An arginine projecting from a helix marks one edge of the binding site on the target, a bacterial stress-response A/B barrel domain-containing protein. From there the site runs across a helical surface to the neighbouring strands.

The target sequence is: MITHVVMMKFKPEVCDNDIDELEALLDGLPDKIDEIQSYDFGRDLVGSDRSYNFALVSVFANRDTLKHYQEHPAHQVVVKKLGGMCEHIAVVDYRNAPYRQQDENEPDPLKRNDLFRRP

The starting binder, a nanobody, is: QVQLQESGGGLVQAGESLRLSCAASGGTSIIVTMGWFRQAPGKEREFVASINGYFGTTYAMDFVKGRFTISRDNSKNTLYLQMNSLKPEDTAVYYCAAQVGFADPEDPDLYSYWGQGTQVTVSS

In silico complex, binder last:
């Protein structure tokens, strides 16, 4: 399982109507894209200069299903809207810890003696 | 539909420079990120550098920082990799790739389009 996290910093001219349109597009994606296992998004509560304005947290079975989601025409409409609305986008993709459930004794990507480097 | 075509590879001596090009054509309006990967014989494909088309931000791996520079021609959908101070360990096939969504630029599995690759050989 892969969790795909997107945080969005909007341009100053973005208004509530723009965000309403984005939300409507995002609401429609789970019904159009079978690869989406979980899809949650929302506006920042505080609105401080340190905060991003909006976040999406989504879950996919693996990298292939995440890639198929990104290639889907309905998602590409969202990408273009975000490209016009945002001054910055941050992304984190991480593997959910299903490792404990399957191969709890088998070593895997969490073997830390070989994974202390960071990008 | 997106097609990527690399050029500029070849044989050079250690310490020399080489500039790779990647021309993007077809439905290029969907490209979010373009990147360079490389693959030496018997090794996995590894990320080298990327540039984001919407924000212009660039990122390069530590093992090439200060030596390799990624850039893009705004008008041509052409990606460049300037490789200076080449070392024998830089010998690999270099691939151009494109992402069509906002995703981790280091993950090759999240790139949708790939070029055929260009060989770079650095002799000692």
């Amino acid at each position: 399982m892969i969790t795909h996290v997107v945080m969005m910093k909007f341009k100053p001219e973005v208004c509530d109507n723009d965000i309403d349109e984005l939300e409507a597009l995002l609401d429609g994606l789970p019904d159009k894209i079978d690869e989406i296992q979980s899809y949650d998004f929302g506006r920042d509560l505080v609105g401080s200069d340190r905060s991003y304005n909006f976040a999406l947290v989504s879950v996919f079975a693996n990298r292939d299903t995440l890639k198929h989601y990104q290639e889907h025409p309905a998602h590409q409409v969202v990408v273009k809207k975000l490209g016009g609305m945002c001054e910055h986008i941050a992304v984190v993709d991480y593997r959910n810890a299903p490792y404990r459930q399957q191969d709890e004794n088998e070593p895997d990507p969490l073997k830390r003696n070989d994974l202390f480097r960071r990008p | 539909q997106v097609q990527l075509q690399e050029s500029g590879g070849g044989l050079v001596q250690a310490g020399e420079s080489l500039r790779l090009s990647c021309a993007a054509s077809g439905g290029t309006s969907i490209i979010v990120t373009m990147g360079w990967f490389r693959q030496a014989p018997g090794k996995e494909r590894e990320f080298v550098a990327s540039i984001n088309g919407y924000f212009g931000t660039t990122y390069a791996m530590d093992f090439v920082k200060g030596r390799f520079t990624i850039s893009r021609d705004n008008s041509k959908n052409t990606l460049y990799l300037q490789m200076n101070s080449l070392k024998p360990e830089d010998t690999a096939v270099y691939y151009c790739a494109a992402q069509v969504g906002f995703a981790d630029p280091e993950d090759p599995d999240l790139y949708s389009y790939w070029g055929q690759g260009t060989q770079v050989t650095v002799s000692s």

Residues are numbered sequentially along each chain, without an antibody numbering scheme. All structures and binding outcomes here are computed, not measured. Each mutant is compared with its parent, the best design so far, and every replacement is in the binder.

## Mutant 1

Val32 to Met in CDR1 accompanies Phe102 to Leu and Ser112 to Asn in CDR3. Val32 grazes the target's Val79, Phe102 rests on Val79 and Ile89 with a backbone hydrogen bond to Gln70, and Ser112 hydrogen-bonds to Glu71. The mutant ranks far lower. It yields no reliable complex, and no single replacement can be blamed.

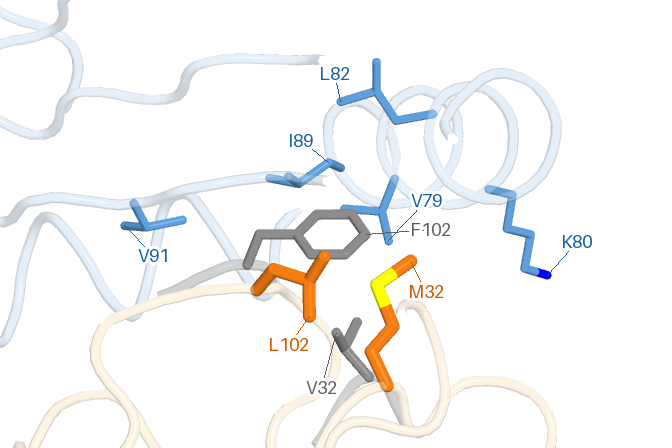
Phe102 to Leu and Val32 to Met, overlaid on the parent's pose near Val79 and Ile89, with old side chains gray, new ones orange and target residues blue. Here and below, any dashes link polar atoms that lie close in one sampled model; a bond that most other predictions lack is treated as absent in the text.

## Mutant 2

The replacements are Tyr54 to Lys and Phe55 to Val in CDR2, and Leu110 to Met in CDR3. On the target, Tyr54 touches Gly83, Phe55 spans Cys86 through Ile89, and Leu110 meets Arg63 and Leu66. Binding is predicted to weaken greatly. Lys54 keeps Gly83 and Met110 adds Lys67, but Val55 retains only Glu87, suggesting that lost strand coverage is costly.

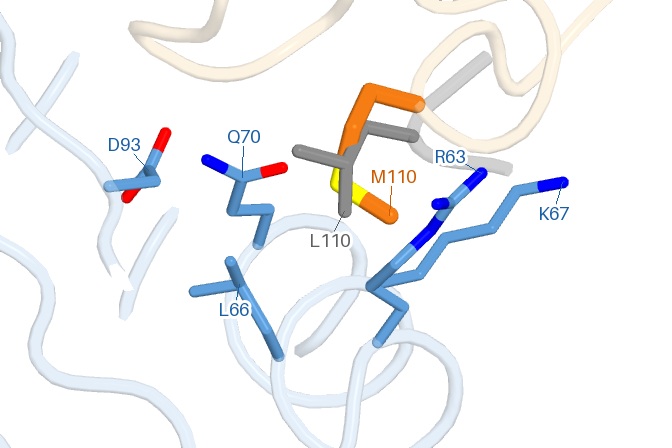
Leu110 to Met beside target Arg63, Leu66 and Lys67.

## Mutant 3

Val32 to Leu and Leu110 to Trp enlarge two side chains, the first brushing target Val79 and the second lying against Arg63 and Leu66. The pair is predicted to be very harmful. No dependable binding mode emerges, perhaps because the added bulk does not fit.

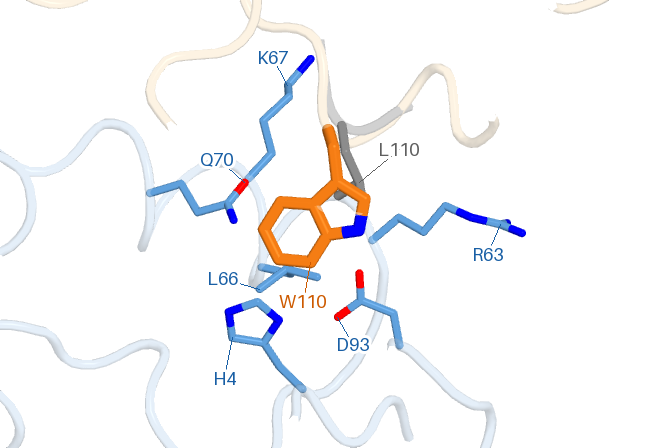
Leu110 to Trp, overlaid on the parent's pose near target Arg63, Leu66 and Lys67.

## Mutant 4

Phe55 to Val alone removes the ring covering target Cys86, Glu87, His88 and Ile89. This mutant is expected to be a much weaker binder. Valine only skims the first three and loses Ile89. A short, branched side chain apparently cannot supply the reach and flat surface of phenylalanine.

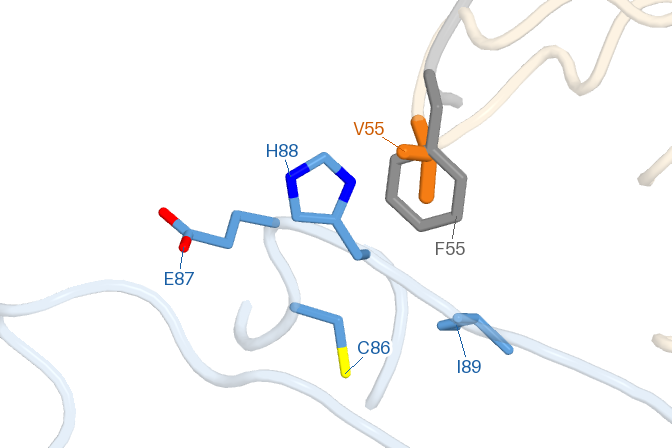
Phe55 to Val against target Cys86 through Ile89.

## Mutant 5

Ser29 to Leu in CDR1 joins Asp109 to Leu and Leu110 to Met. Ser29 scarcely reaches target Lys80, Asp109 forms a salt bridge with Arg63, and Leu110 contacts Arg63 and Leu66. The combination is predicted to strengthen binding and becomes the parent.

Leu29 now lies against Gln76, Leu109 touches Arg63 without the salt bridge, and Met110 extends to Lys67. The binder's Ile30 also gains a backbone hydrogen bond to Gln76 and contact with Lys80. Closer seating of CDR1 may explain the gain, although the replacements are not separated here.

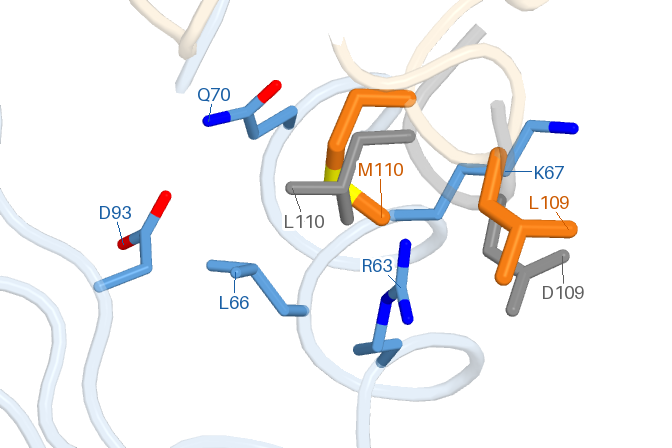
Leu110 to Met and Asp109 to Leu near target Arg63, Leu66 and Lys67.

## Mutant 6

Tyr54 to Glu, Phe55 to Met and Phe102 to Tyr alter three aromatic residues. In the parent they cover, respectively, target Val79 and Gly83; Cys86 through Ile89; and Val79, Leu82 and Ile89. The mutant is predicted to bind far worse. Glu54 loses Val79 and Met55 loses Cys86, while Tyr102 preserves its contacts, including the bond to Gln70. Poorer CDR2 packing is a plausible cause, though the added hydroxyl at 102 could contribute.

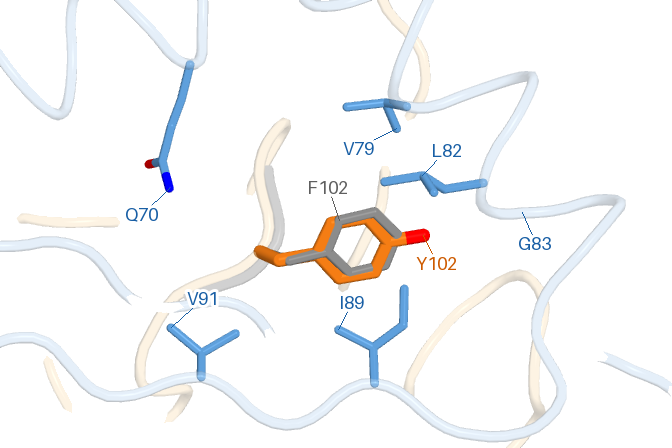
Phe102 to Tyr among target Gln70, Val79, Leu82 and Ile89.

## Mutant 7

Pro108 to Glu changes a CDR3 residue with no stable target contact, while Met110 to Leu restores the original residue beside target Arg63, Leu66 and Lys67. The mutant ranks higher, and both replacements are carried forward.

Glu108 likewise finds no lasting partner, Leu110 keeps Leu66 and Lys67, and the binder's Asp107 approaches the similarly charged target Asp93. These contacts do not explain the improvement.

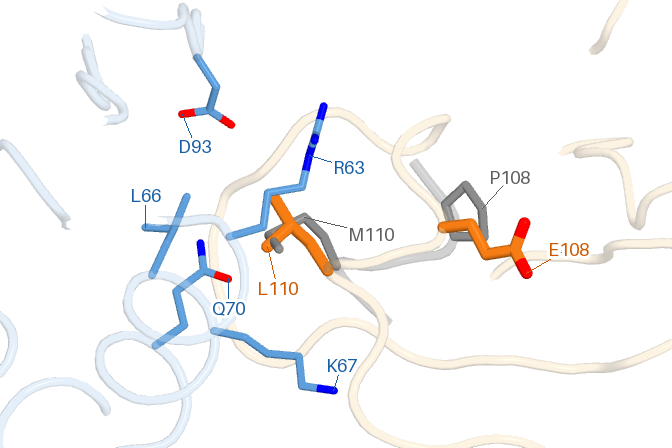
Met110 to Leu and Pro108 to Glu, with target Arg63, Leu66, Lys67 and Asp93.

## Mutant 8

Tyr54 to Ile and Phe55 to Met change the residues over target Gly83 and Cys86 through Ile89, and Leu110 to Gly removes the side chain against Leu66 and Lys67. Together they are predicted to be very harmful. Ile54 adds Ile89, but Met55 holds only His88 and Ile89, and Gly110 merely grazes Arg63. The binder's Ile30 and Asp107 also lose packing against Gln76 and Arg63, respectively. The interface probably loosens at both ends.

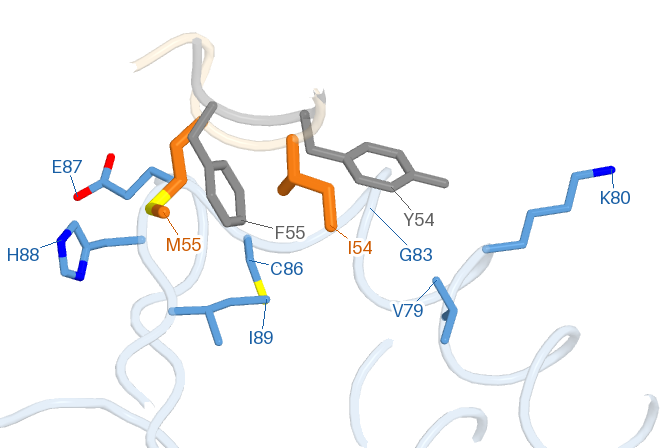
Phe55 to Met and Tyr54 to Ile near target Gly83, His88 and Ile89.

## Mutant 9

Ile30 to Ser is combined with Val100 to Thr and Ala103 to Ile in CDR3. Ile30 covers target Gln76, Val79 and Lys80, Val100 touches Glu71, and both form backbone hydrogen bonds to Gln76. Ala103 lightly contacts Gln70 and Val91. The result ranks far below the parent and cannot be placed reliably on the target. Lost nonpolar surface at 30 and 100, or crowding at 103, could be responsible.

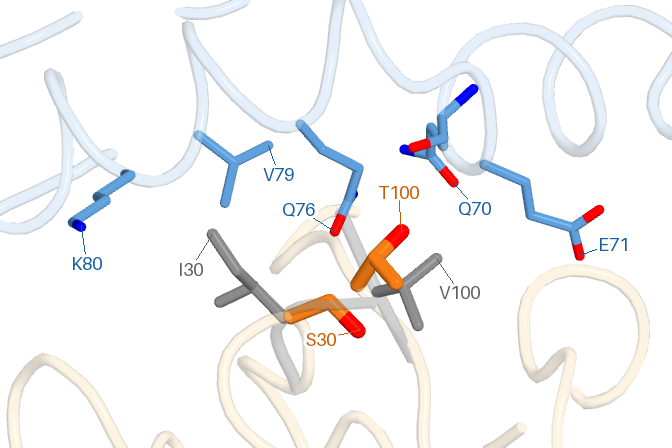
Ile30 to Ser and Val100 to Thr, overlaid on the parent's pose near target Glu71, Gln76 and Val79.

## Mutant 10

Gly101 to Arg introduces a long, charged side chain where CDR3 skims target Gln70, His75 and Val79. It is predicted to weaken binding sharply. No convincing complex forms, which suggests that there is little room here or that the loop needs glycine's backbone freedom.

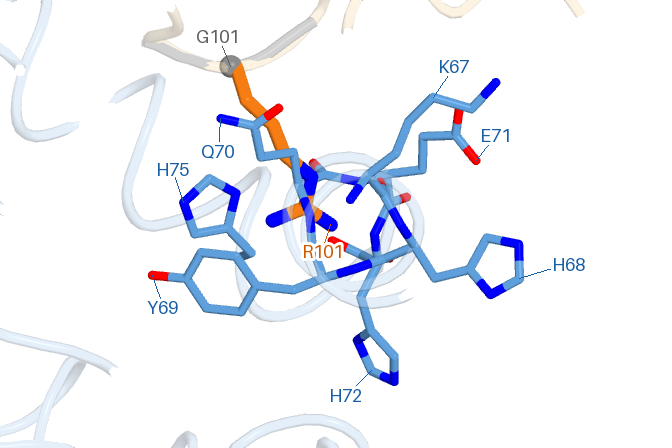
Gly101 to Arg, overlaid on the parent's pose near target Gln70, Glu71 and His75.

## Mutant 11

Val100 to Asn places an amide at the position that leans on target Glu71 and bonds through its backbone to Gln76. A much weaker binder is expected. Its placement is uncertain, so new contacts cannot be assigned. Since threonine also appears in a low-ranking mutant, this position may need a compact nonpolar side chain despite its polar neighbours.

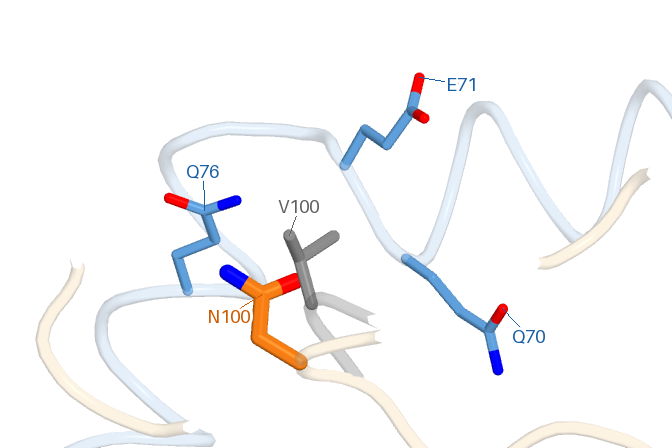
Val100 to Asn with target Gln70, Glu71 and Gln76.

## Mutant 12

Tyr54 to Phe removes the hydroxyl from the ring resting on target Gly83. The replacement is predicted to be helpful and passes into the parent. Phe54 contacts both Val79 and Gly83. Elsewhere, the binder's Leu109 gains a backbone hydrogen bond to Lys67, while Ile30 loses packing against Gln76 and Leu110 against Lys67. A wholly nonpolar ring probably suits the shallow patch formed by valine and glycine.

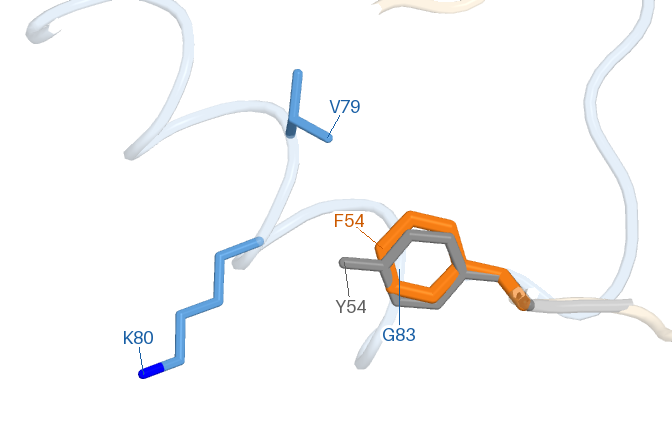
Tyr54 to Phe beside target Val79, Lys80 and Gly83.

## Mutant 13

Leu29 to His puts a polar ring where leucine touches target Glu71 and Gln76. The change is predicted to be harmless but brings no clear gain, so leucine stays. His29 keeps both contacts and hydrogen-bonds to the Glu71 backbone, while target Lys67 trades its bond with Leu109 for packing with Leu110. Either side chain seems able to cover this surface.

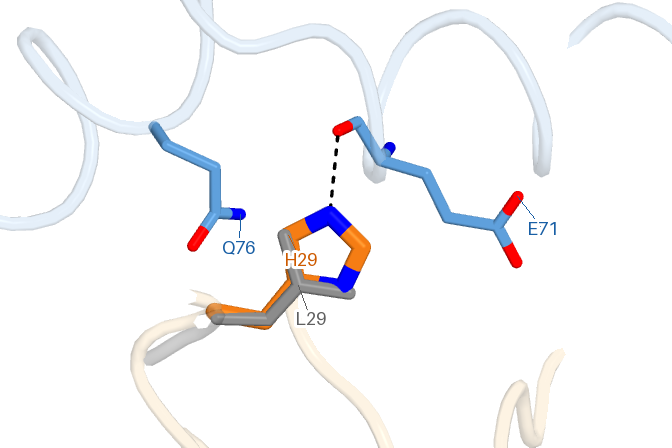
Leu29 to His beside target Glu71 and Gln76.

## Mutant 14

Leu109 to Asp returns the original charge to a residue that touches target Arg63 and bonds through its backbone to Lys67. The mutant ranks about level with the parent, which is retained. Aspartate keeps both interactions, so side-chain identity appears to matter little here. This also hints that Leu109 is not the source of the gain in mutant 5.

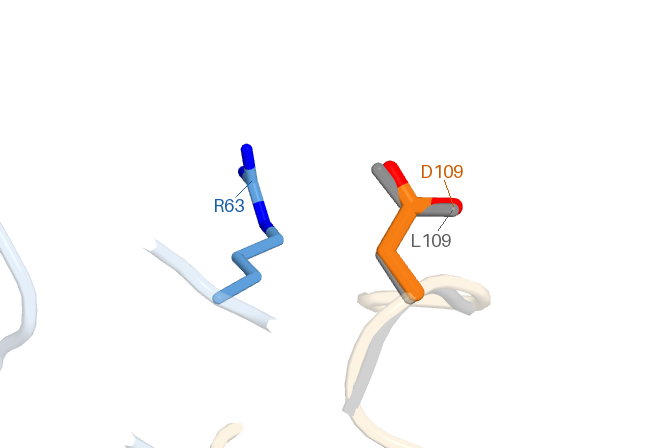
Leu109 to Asp beside target Arg63.

## Mutant 15

Phe54 to Leu, Phe55 to Tyr and Ser112 to Phe are made together. Phe54 covers target Val79 and Gly83, Phe55 spans Cys86 through Ile89, and Ser112 hydrogen-bonds to Glu71. The mutant is predicted to bind much worse, with no trustworthy arrangement on the target. Phenylalanine cannot reproduce serine's side-chain hydrogen bond, but either CDR2 replacement may also be costly.

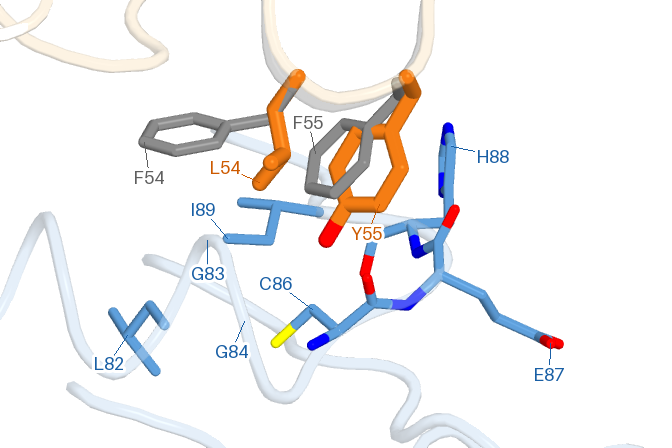
Phe55 to Tyr and Phe54 to Leu, overlaid on the parent's pose near target Gly83 and Cys86 through Ile89.

## Mutant 16

Phe54 to His alters the ring on target Val79 and Gly83, and Asp104 to Gly trims a CDR3 residue in faint contact with Asp93. The pair ranks far lower. Gly104 makes a backbone hydrogen bond to Asp93, but His54 loses Val79. Reduced nonpolar packing or a more flexible CDR3 may outweigh the new bond.

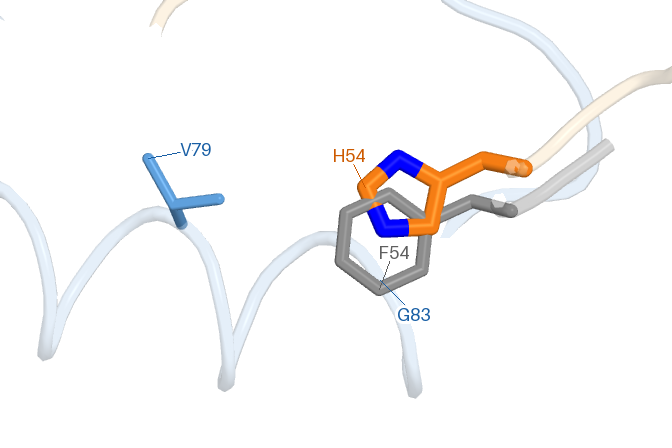
Phe54 to His beside target Val79 and Gly83.

## Mutant 17

Val32 to Ile, at the fringe of target Val79, accompanies Phe55 to Tyr over Cys86 through Ile89 and Ser112 to Phe at the hydrogen bond to Glu71. The set is predicted to weaken binding greatly. The nanobody shifts: Ile32 settles against Val79, Tyr55 keeps only Glu87, and Phe112 meets Lys67. The binder's Val100 leaves Glu71, and Asp107 loses its packing and salt bridge with Arg63. Tyr55 and Phe112, shared with mutant 15, are the likely suspects, though neither is tested alone.

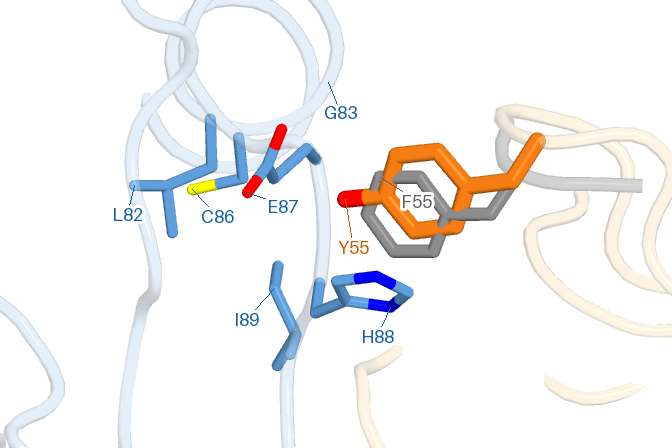
Phe55 to Tyr near target Cys86 through Ile89.

## What the predictions favor

The best design is mutant 12, which ranks far above the start and carries Ser29 to Leu, Tyr54 to Phe, Pro108 to Glu and Asp109 to Leu. Its interface is predicted with confidence.

Its sequence is: QVQLQESGGGLVQAGESLRLSCAASGGTLIIVTMGWFRQAPGKEREFVASINGFFGTTYAMDFVKGRFTISRDNSKNTLYLQMNSLKPEDTAVYYCAAQVGFADPEDELLYSYWGQGTQVTVSS

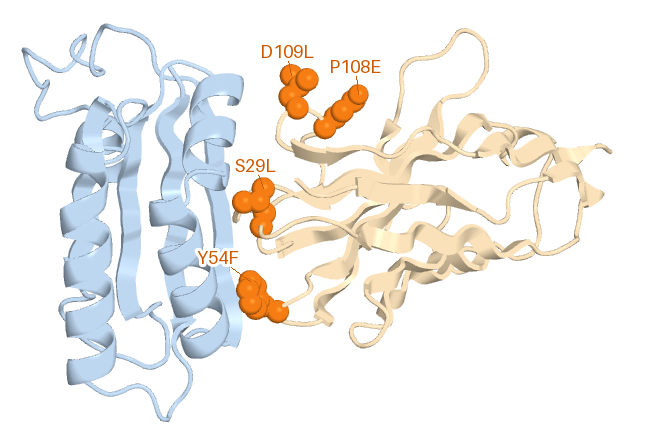
The final complex, with the target pale blue, the binder pale orange and side chains that differ from the start as orange spheres.

The predictions favor nonpolar aromatic rings over the target's surface from Val79 to Ile89. The evidence is clearest for the binder's Phe55, along Cys86 through Ile89, and Phe54, on Val79 and Gly83. Phe102 covers Val79, Leu82 and Ile89, but is only varied alongside other residues.

Around target Glu71 and Gln76, the favored binder keeps a compact, nonpolar Val100 beside Gly101, with Ile30 packed against the helix and a small Ser112 hydrogen-bonding to Glu71. At target Arg63, Asp107 supplies a salt bridge and Leu110 a medium-sized aliphatic contact. Position 29 accepts leucine or histidine, and 109 leucine or aspartate, while the role of Glu108 remains unexplained.

Single replacements argue against valine at 55, asparagine at 100 and arginine at 101. With less certainty, the combined mutants discourage charged or polar residues at 54, a bulky ring at 112, and either extreme of size at 110.